# Shaping a minibinder against human Hikeshi

The target, human Protein Hikeshi (HIKESHI): MFGCLVAGRLVQTAAQQVAEDKFVFDLPDYESINHVVVFMLGTIPFPEGMGGSVYFSYPDSNGMPVWQLLGFVTNGKPSAIFKISGLKSGEGSQHPFGAMNIVRTPSVAQIGISVELLDSMAQQTPVGNAAVSSVDSFTQFTQKMLDNFYNFASSFAVSQAQMTPSPSEMFIPANVVLKWYENFQRRLAQNPLFW

The starting 83-residue minibinder: SVEELAEEIRLALEYVQRIYERAKKLLEQGDVEKALRRLQLAYKWAKIALERAQELGLTELIEEAQELIQQIEELMEKIRESQ

This is the structural model for those sequences.
């Protein structure tokens, strides 16, 4: 169902179910984390007409949880990247986790996913400095990276007649790079999330 | 891998089982509306898990999902008959 990824850490794929429709991931040493990726694993989607509201929780100076709405994941937008490094100065959001008795450790934050009706989610406003990407933004970034890689690699293409082979050098035919690029673009256009 | 897909389905069925058990307790307490909402959510996810297990030919998970769906359907039918 859900996944949570932080750069340099193992992906978490076993969310703790804290209510029938609420799931959490623990983030130890959260002050060292700048971004978090929340995504659908892809085998088990949301039920039709439903999606996930994504929250971030950290303890305030009194040890009380501060919950902030980061954004959403849906079947149509099944992954998102959230910036959390600036949220210690952010204000709390109205949230559905307030009555839960979640263990609070001073260095551990949480990502909360609340499964909700899409209509209910449409009335919620994420904190302004959290939402970094969408499926469309991620697709555009990926396309831009592919174009950059192709242009970069192609600038080093040389004909075989211009090179003296040596045991320590390897060469890539330019048409192989083009074939890879075209195949990847086709896959991405058909399914922006095939990766 | 097929094993990773199977583990996701297994975890989803574990979530559904816990929802079903919560719904049974709510029904025993007379909270029929809350019990029915949980059963409807559990039913939707169990049907999805069954479909995915069938697509992958995961016989054990198919049987687990089918049993859980039958339990949910029986409990929802009991509620309808008592109203």
């Amino acid at each position: 169902m859900f996944g949570c990824l932080v750069a340099g850490r193992l992906v978490q794929t076993a969310a703790q179910q804290v209510a029938e429709d609420k799931f959490v991931f623990d983030l130890p040493d959260y002050e060292s984390i700048n971004h978090v990726v929340v995504f659908m694993l892809g085998t088990i989607p949301f039920p039709e007409g439903m999606g996930g509201s994504v929250y971030f929780s950290y303890p305030d100076s009194n040890g009380m949880p501060v919950w902030q709405l980061l954004g959403f994941v849906t079947n149509g937008k099944p992954s998102a990247i959230f910036k959390i490094s600036g949220l210690k100065s952010g204000e709390g959001s109205q949230h559905p986790f307030g009555a839960m008795n979640i263990v609070r450790t001073p260095s551990v934050a949480q990502i909360g996913i609340s499964v909700e009706l899409l209509d209910s989610m449409a009335q919620q406003t994420p904190v302004g400095n959290a939402a970094v990407s969408s499926v469309d933004s991620f697709t555009q970034f990926t396309q831009k990276m592919l174009d950059n890689f192709y242009n970069f690699a192609s600038s080093f293409a040389v004909s075989q007649a211009q090179m003296t082979p040596s045991p320590s050098e390897m060469f890539i035919p330019a048409n192989v790079v083009l074939k890879w690029y075209e195949n990847f673009q086709r896959r991405l256009a058909q399914n922006p999330l095939f990766w | 891998s097929v094993e990773e897909l199977a583990e996701e389905i297994r975890l989803a069925l574990e979530y559904v089982q816990r929802i079903y058990e919560r719904a049974k307790k709510l029904l025993e307490q007379g909270d029929v509306e809350k019990a029915l909402r949980r059963l409807q959510l559990a039913y939707k996810w169990a049907k999805i898990a069954l479909e995915r297990a069938q697509e992958l030919g995961l016989t054990e998970l198919i049987e687990e999902a089918q049993e859980l769906i039958q339990q949910i359907e029986e409990l929802m039918e009991k509620i309808r008959e008592s109203q």

The site on Hikeshi combines strand residues Q17, F23, M50 and V115 with loop residues, including M1, T13 to A15, the acidic E20 and D21, and L41 to P47. The binder meets it with helices 1 and 2.

Every structure and binding verdict here comes from computation, not experiment. Each candidate makes one or more swaps in the incumbent, the best binder so far, and is compared with it.

## Helix 1 and its surroundings

Should L11→R with A12→G be considered a gain-of-binding variant?

Prediction: No, binding is about level, and the incumbent stays. R11 rests against target A14 as leucine does. Without alanine's methyl group, G12 only grazes target M1 and I44, while binder E4 picks up contacts with target S154 and S155. These changes may offset each other.

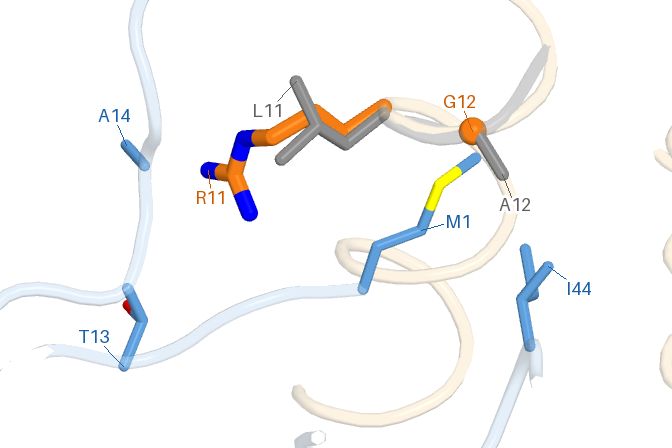
L11→R and A12→G near target M1, T13, A14 and I44, with the old binder overlaid on the new pose, old side chains gray, new ones orange and target residues blue. Each close-up shows one of several predicted models, with close polar atoms joined by dashes; a bond that most other predictions lack is treated as absent in the text.

Does L11→R with R22→H weaken or strengthen the binder's grip?

Prediction: It strengthens it, and both swaps enter the incumbent. Position 11 still lies against target A14, and neither residue at 22 holds a steady contact. Binder L41 newly meets target D21, but the contacts do not reveal which swap helps.

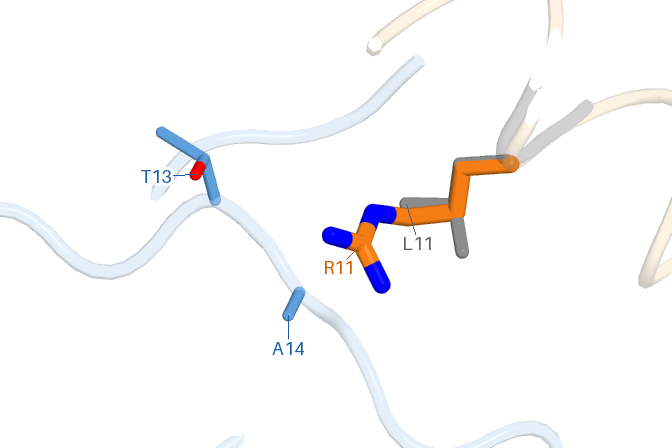
L11→R beside target T13 and A14.

Does a candidate with R11→L, H22→R and E51→Y bind more poorly than the incumbent, or better?

Prediction: Far more poorly, so it is dropped. This is the starting sequence plus Y51. L11 keeps the contact with target A14, and positions 22 and 51 have no lasting hold on the target before or after, leaving the loss unexplained.

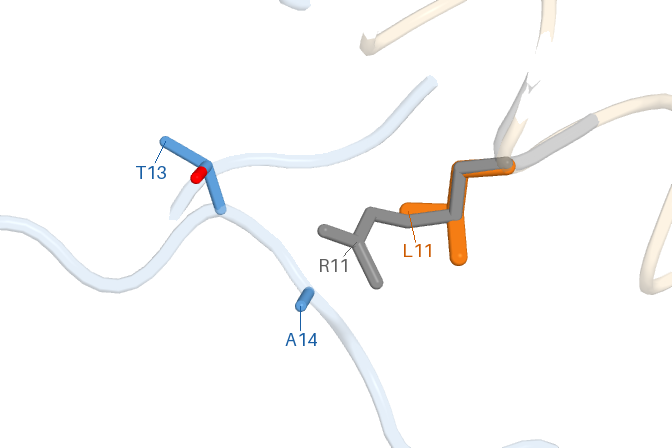
R11→L beside target T13 and A14.

Is the candidate with I19→H, H22→R and R38→A a weaker or stronger partner?

Prediction: Much weaker, it appears, and it is discarded. In the incumbent, I19 and R38 both lean on target E20, with R38 forming a salt bridge. The candidate cannot be placed reliably on the target, so its contacts cannot single out a culprit.

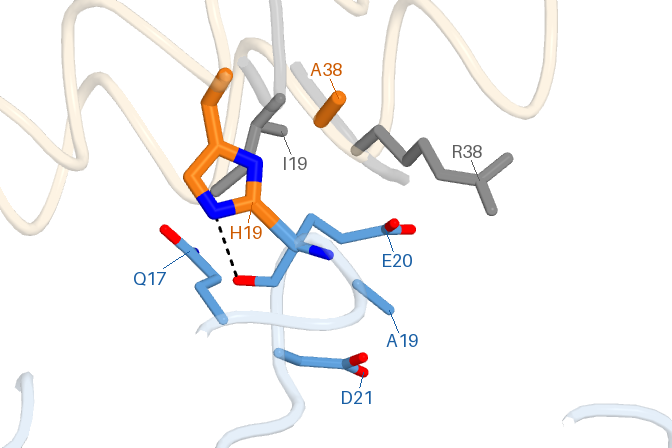
I19→H and R38→A with target Q17, A19, E20 and D21.

How does binding shift, if at all, with R11→L, I19→M and H22→R?

Prediction: It shifts sharply downward, and the incumbent stands. L11 still touches target A14, the more flexible M19 takes isoleucine's place against target E20, and position 22 remains unengaged. Binder W45 loses its hydrogen bond to the backbone of target P45, which may contribute, though no one swap can be blamed.

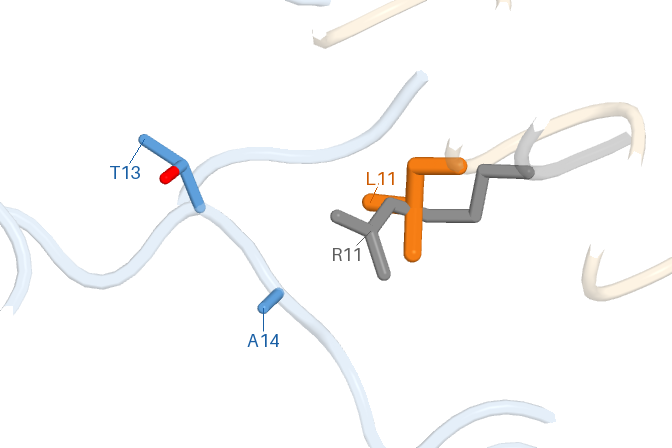
R11→L with target T13 and A14.

## The face of helix 2

Should R38→A alone count as a gain-of-binding variant?

Prediction: Yes, it gains a great deal and becomes the incumbent. The salt bridge to target E20 disappears, A38 scarcely reaches that residue, and binder L41 also loses touch with it. Lost contacts hardly explain a gain, but a small, helix-favoring alanine may fit here more easily than a long arginine. The earlier loss involving R38→A therefore seems to depend on its companion swaps.

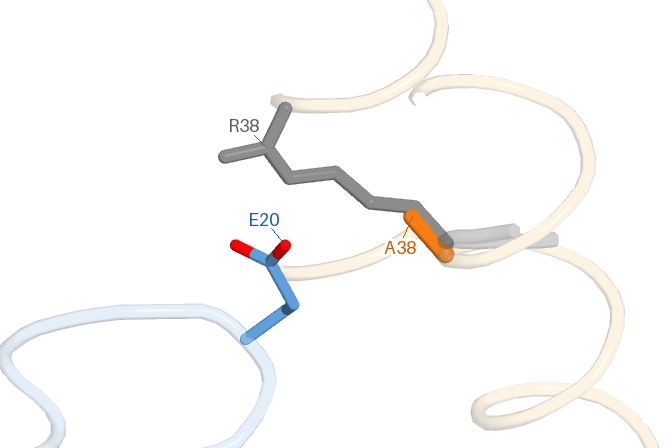
R38→A beside target E20.

Does K44→F with R52→T loosen or tighten the grip?

Prediction: It loosens it greatly, and neither swap is kept. In the incumbent, K44 lies on target P47, while R52 contacts target T43 and I44 and hydrogen-bonds to the T43 backbone. No dependable bound arrangement emerges for the candidate. Threonine may be too short to replace arginine, but the bulky phenylalanine could also be responsible.

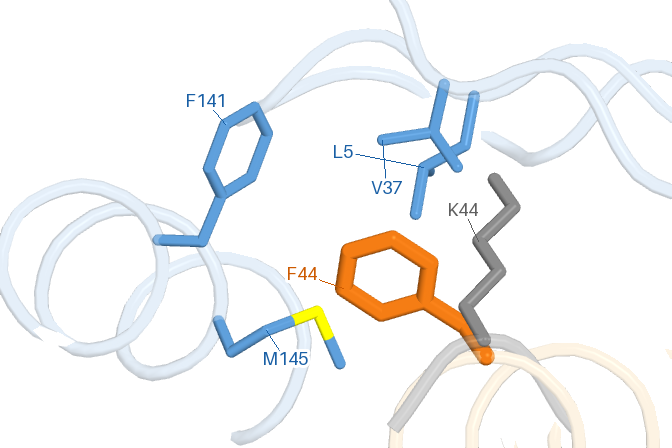
K44→F with target L5, V37, F141 and M145, the old binder overlaid on the new pose.

Does H22→R with K44→I bind better than the incumbent, or more poorly?

Prediction: More poorly, so it is set aside. The new isoleucine keeps lysine's contact with target P47, while R22 lacks histidine's faint touch on target E20. Binder L41 regains target E20, and binder R52 loses target I44. Helix 2 may sit differently, although the cause is uncertain.

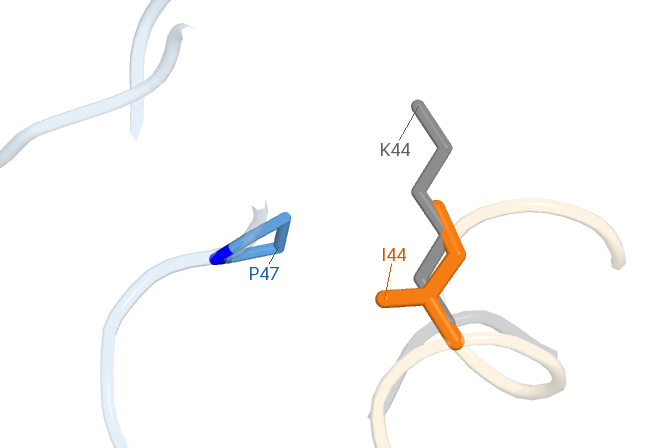
K44→I beside target P47.

## Around target E20 and T43

Is the L26→R candidate a weaker or stronger partner?

Prediction: Apparently neither, and the incumbent remains. Unlike leucine, R26 reaches target E20 and forms a salt bridge. Binder H22 also hydrogen-bonds to that glutamate and binder L41 meets target P47, but R52 slips off target I44. Charge pairing may bring little net benefit when water competes for both partners.

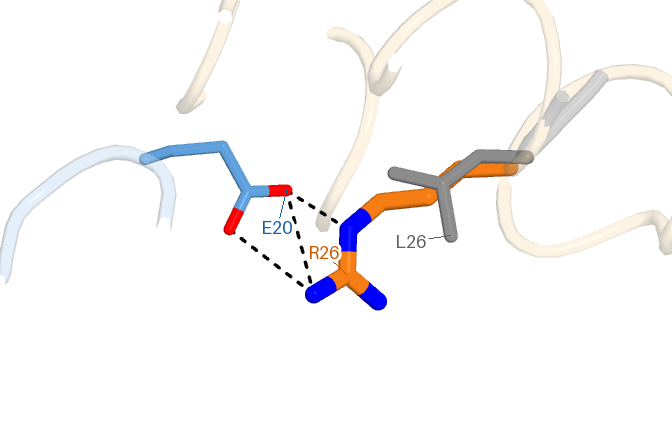
L26→R beside target E20.

How, if at all, does binding shift with H22→R and K34→E?

Prediction: It essentially doesn't, so neither swap is retained. R22 turns a glancing contact with target E20 into a salt bridge, and binder L41 also meets E20. Position 34 has no steady partner with either charge. Again, an added salt bridge comes without a clear gain.

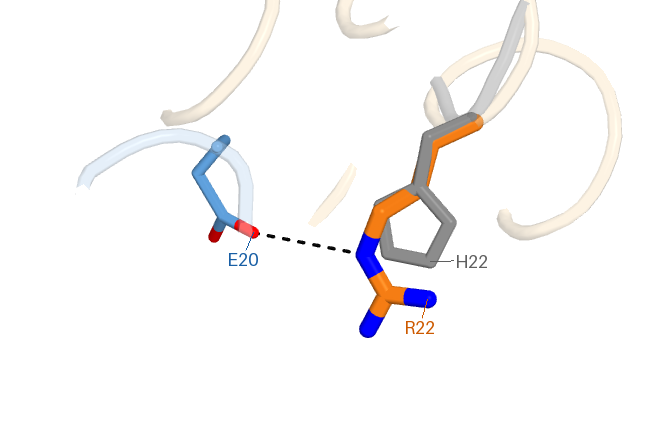
H22→R beside target E20.

Should L5→R with L26→R be considered a gain-of-binding variant?

Prediction: Yes, it gains binding, and both swaps carry forward. Previously unengaged, position 26 bridges to target E20, and binder H22 settles against that residue too. R5, like leucine, only brushes target T43. Since L26→R alone is neutral, R5 probably contributes, by itself or together with R26, though its contacts do not show how.

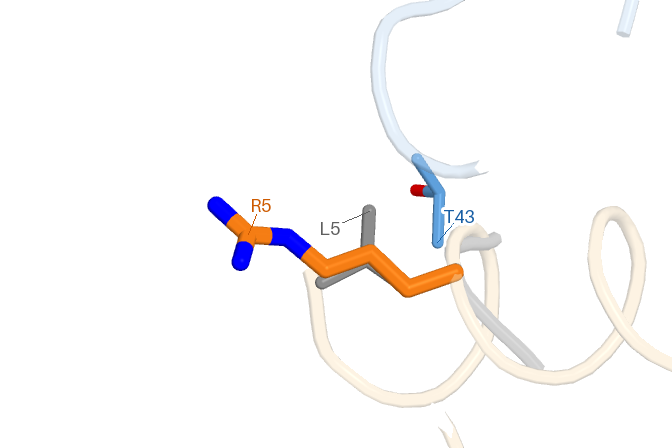
L5→R beside target T43.

Does E14→R with H22→R weaken or strengthen the grip?

Prediction: Neither, the grip is essentially unchanged, and the incumbent stays. Position 14 makes no steady target contact before or after its charge reversal. Arginine at 22 rests on target E20 as histidine does, suggesting that either serves in this setting.

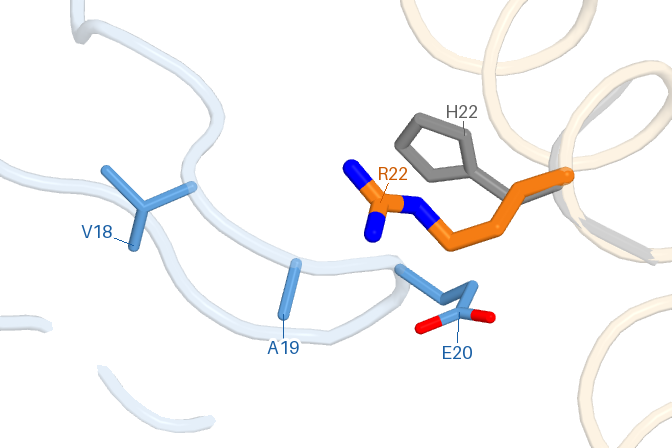
H22→R with target V18, A19 and E20.

## Around target M1 and A14

Does A12→Y bind more poorly than the incumbent, or better?

Prediction: Far more poorly, so alanine stays. Tyrosine keeps the contacts with target M1 and I44 and adds a hydrogen bond to the I44 backbone. However, binder E8 loses its hydrogen bond to the target M1 backbone and its packing against target M1 and L41, while gaining target G42. The large ring plausibly crowds E8 out of position.

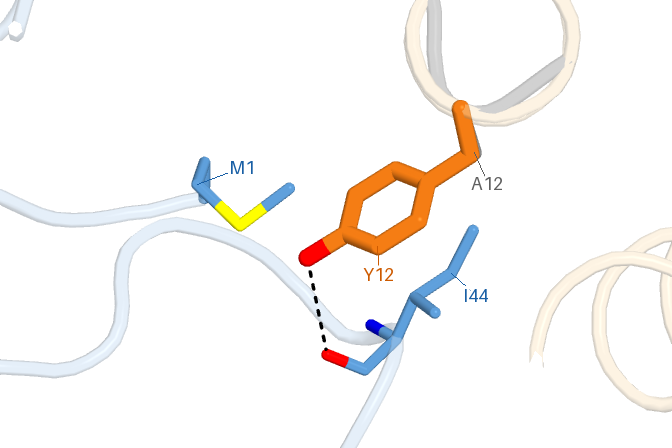
A12→Y with target M1 and I44, the old binder overlaid on the new pose.

Is the R11→G candidate a weaker or stronger partner?

Prediction: Apparently neither, and R11 is retained. Glycine gives up arginine's hydrogen bond to the target T13 backbone and its contact with target A14, while binder R18 parts from target Q17. These contacts seem dispensable here, which cautions against crediting them for the earlier gain.

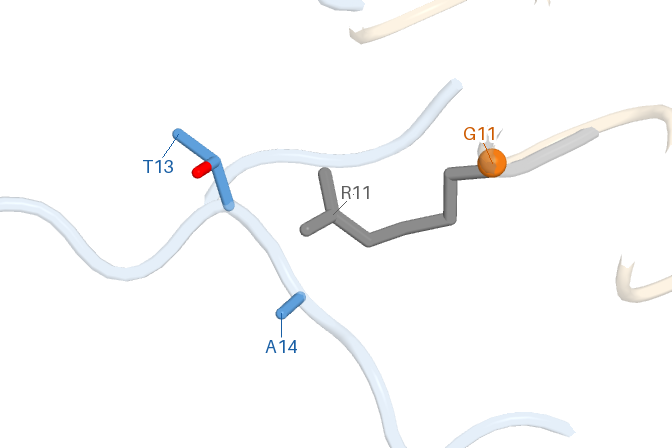
R11→G beside target T13 and A14.

## The whole interface

The best design overall carries L5→R, L11→R, R22→H, L26→R and R38→A. It is predicted to bind far better than the start, through a confidently modelled interface.

Its sequence: SVEERAEEIRRALEYVQRIYEHAKKRLEQGDVEKALRALQLAYKWAKIALERAQELGLTELIEEAQELIQQIEELMEKIRESQ

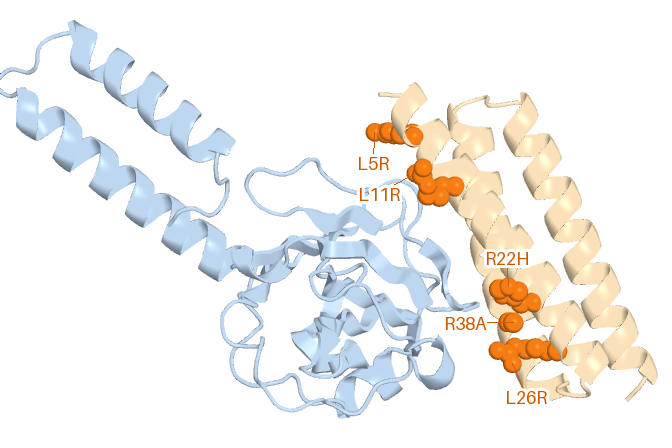
The final complex, with the target pale blue, the binder pale orange and side chains that differ from the start as orange spheres.

The predictions favor keeping aromatic Y15 and W45 against target M1 and F23, with nonpolar binder L41 on target M50 and I48 on target I44 and P45. Binder E8 and R52 supply hydrogen bonds to the target backbone around T43, and K44 covers target P47. These roles are inferred from contacts, since none of these residues is swapped alone.

The clearest predicted preferences are for small side chains: alanine over arginine at binder position 38, and over tyrosine at 12. Arginines at 5 and 26 are favored together, while 11 and 22 tolerate alternatives in the later designs. The predictions argue against bulk at 12, for caution in changing 19, 44 or 52, and against assuming that a salt bridge to target E20 means tighter binding.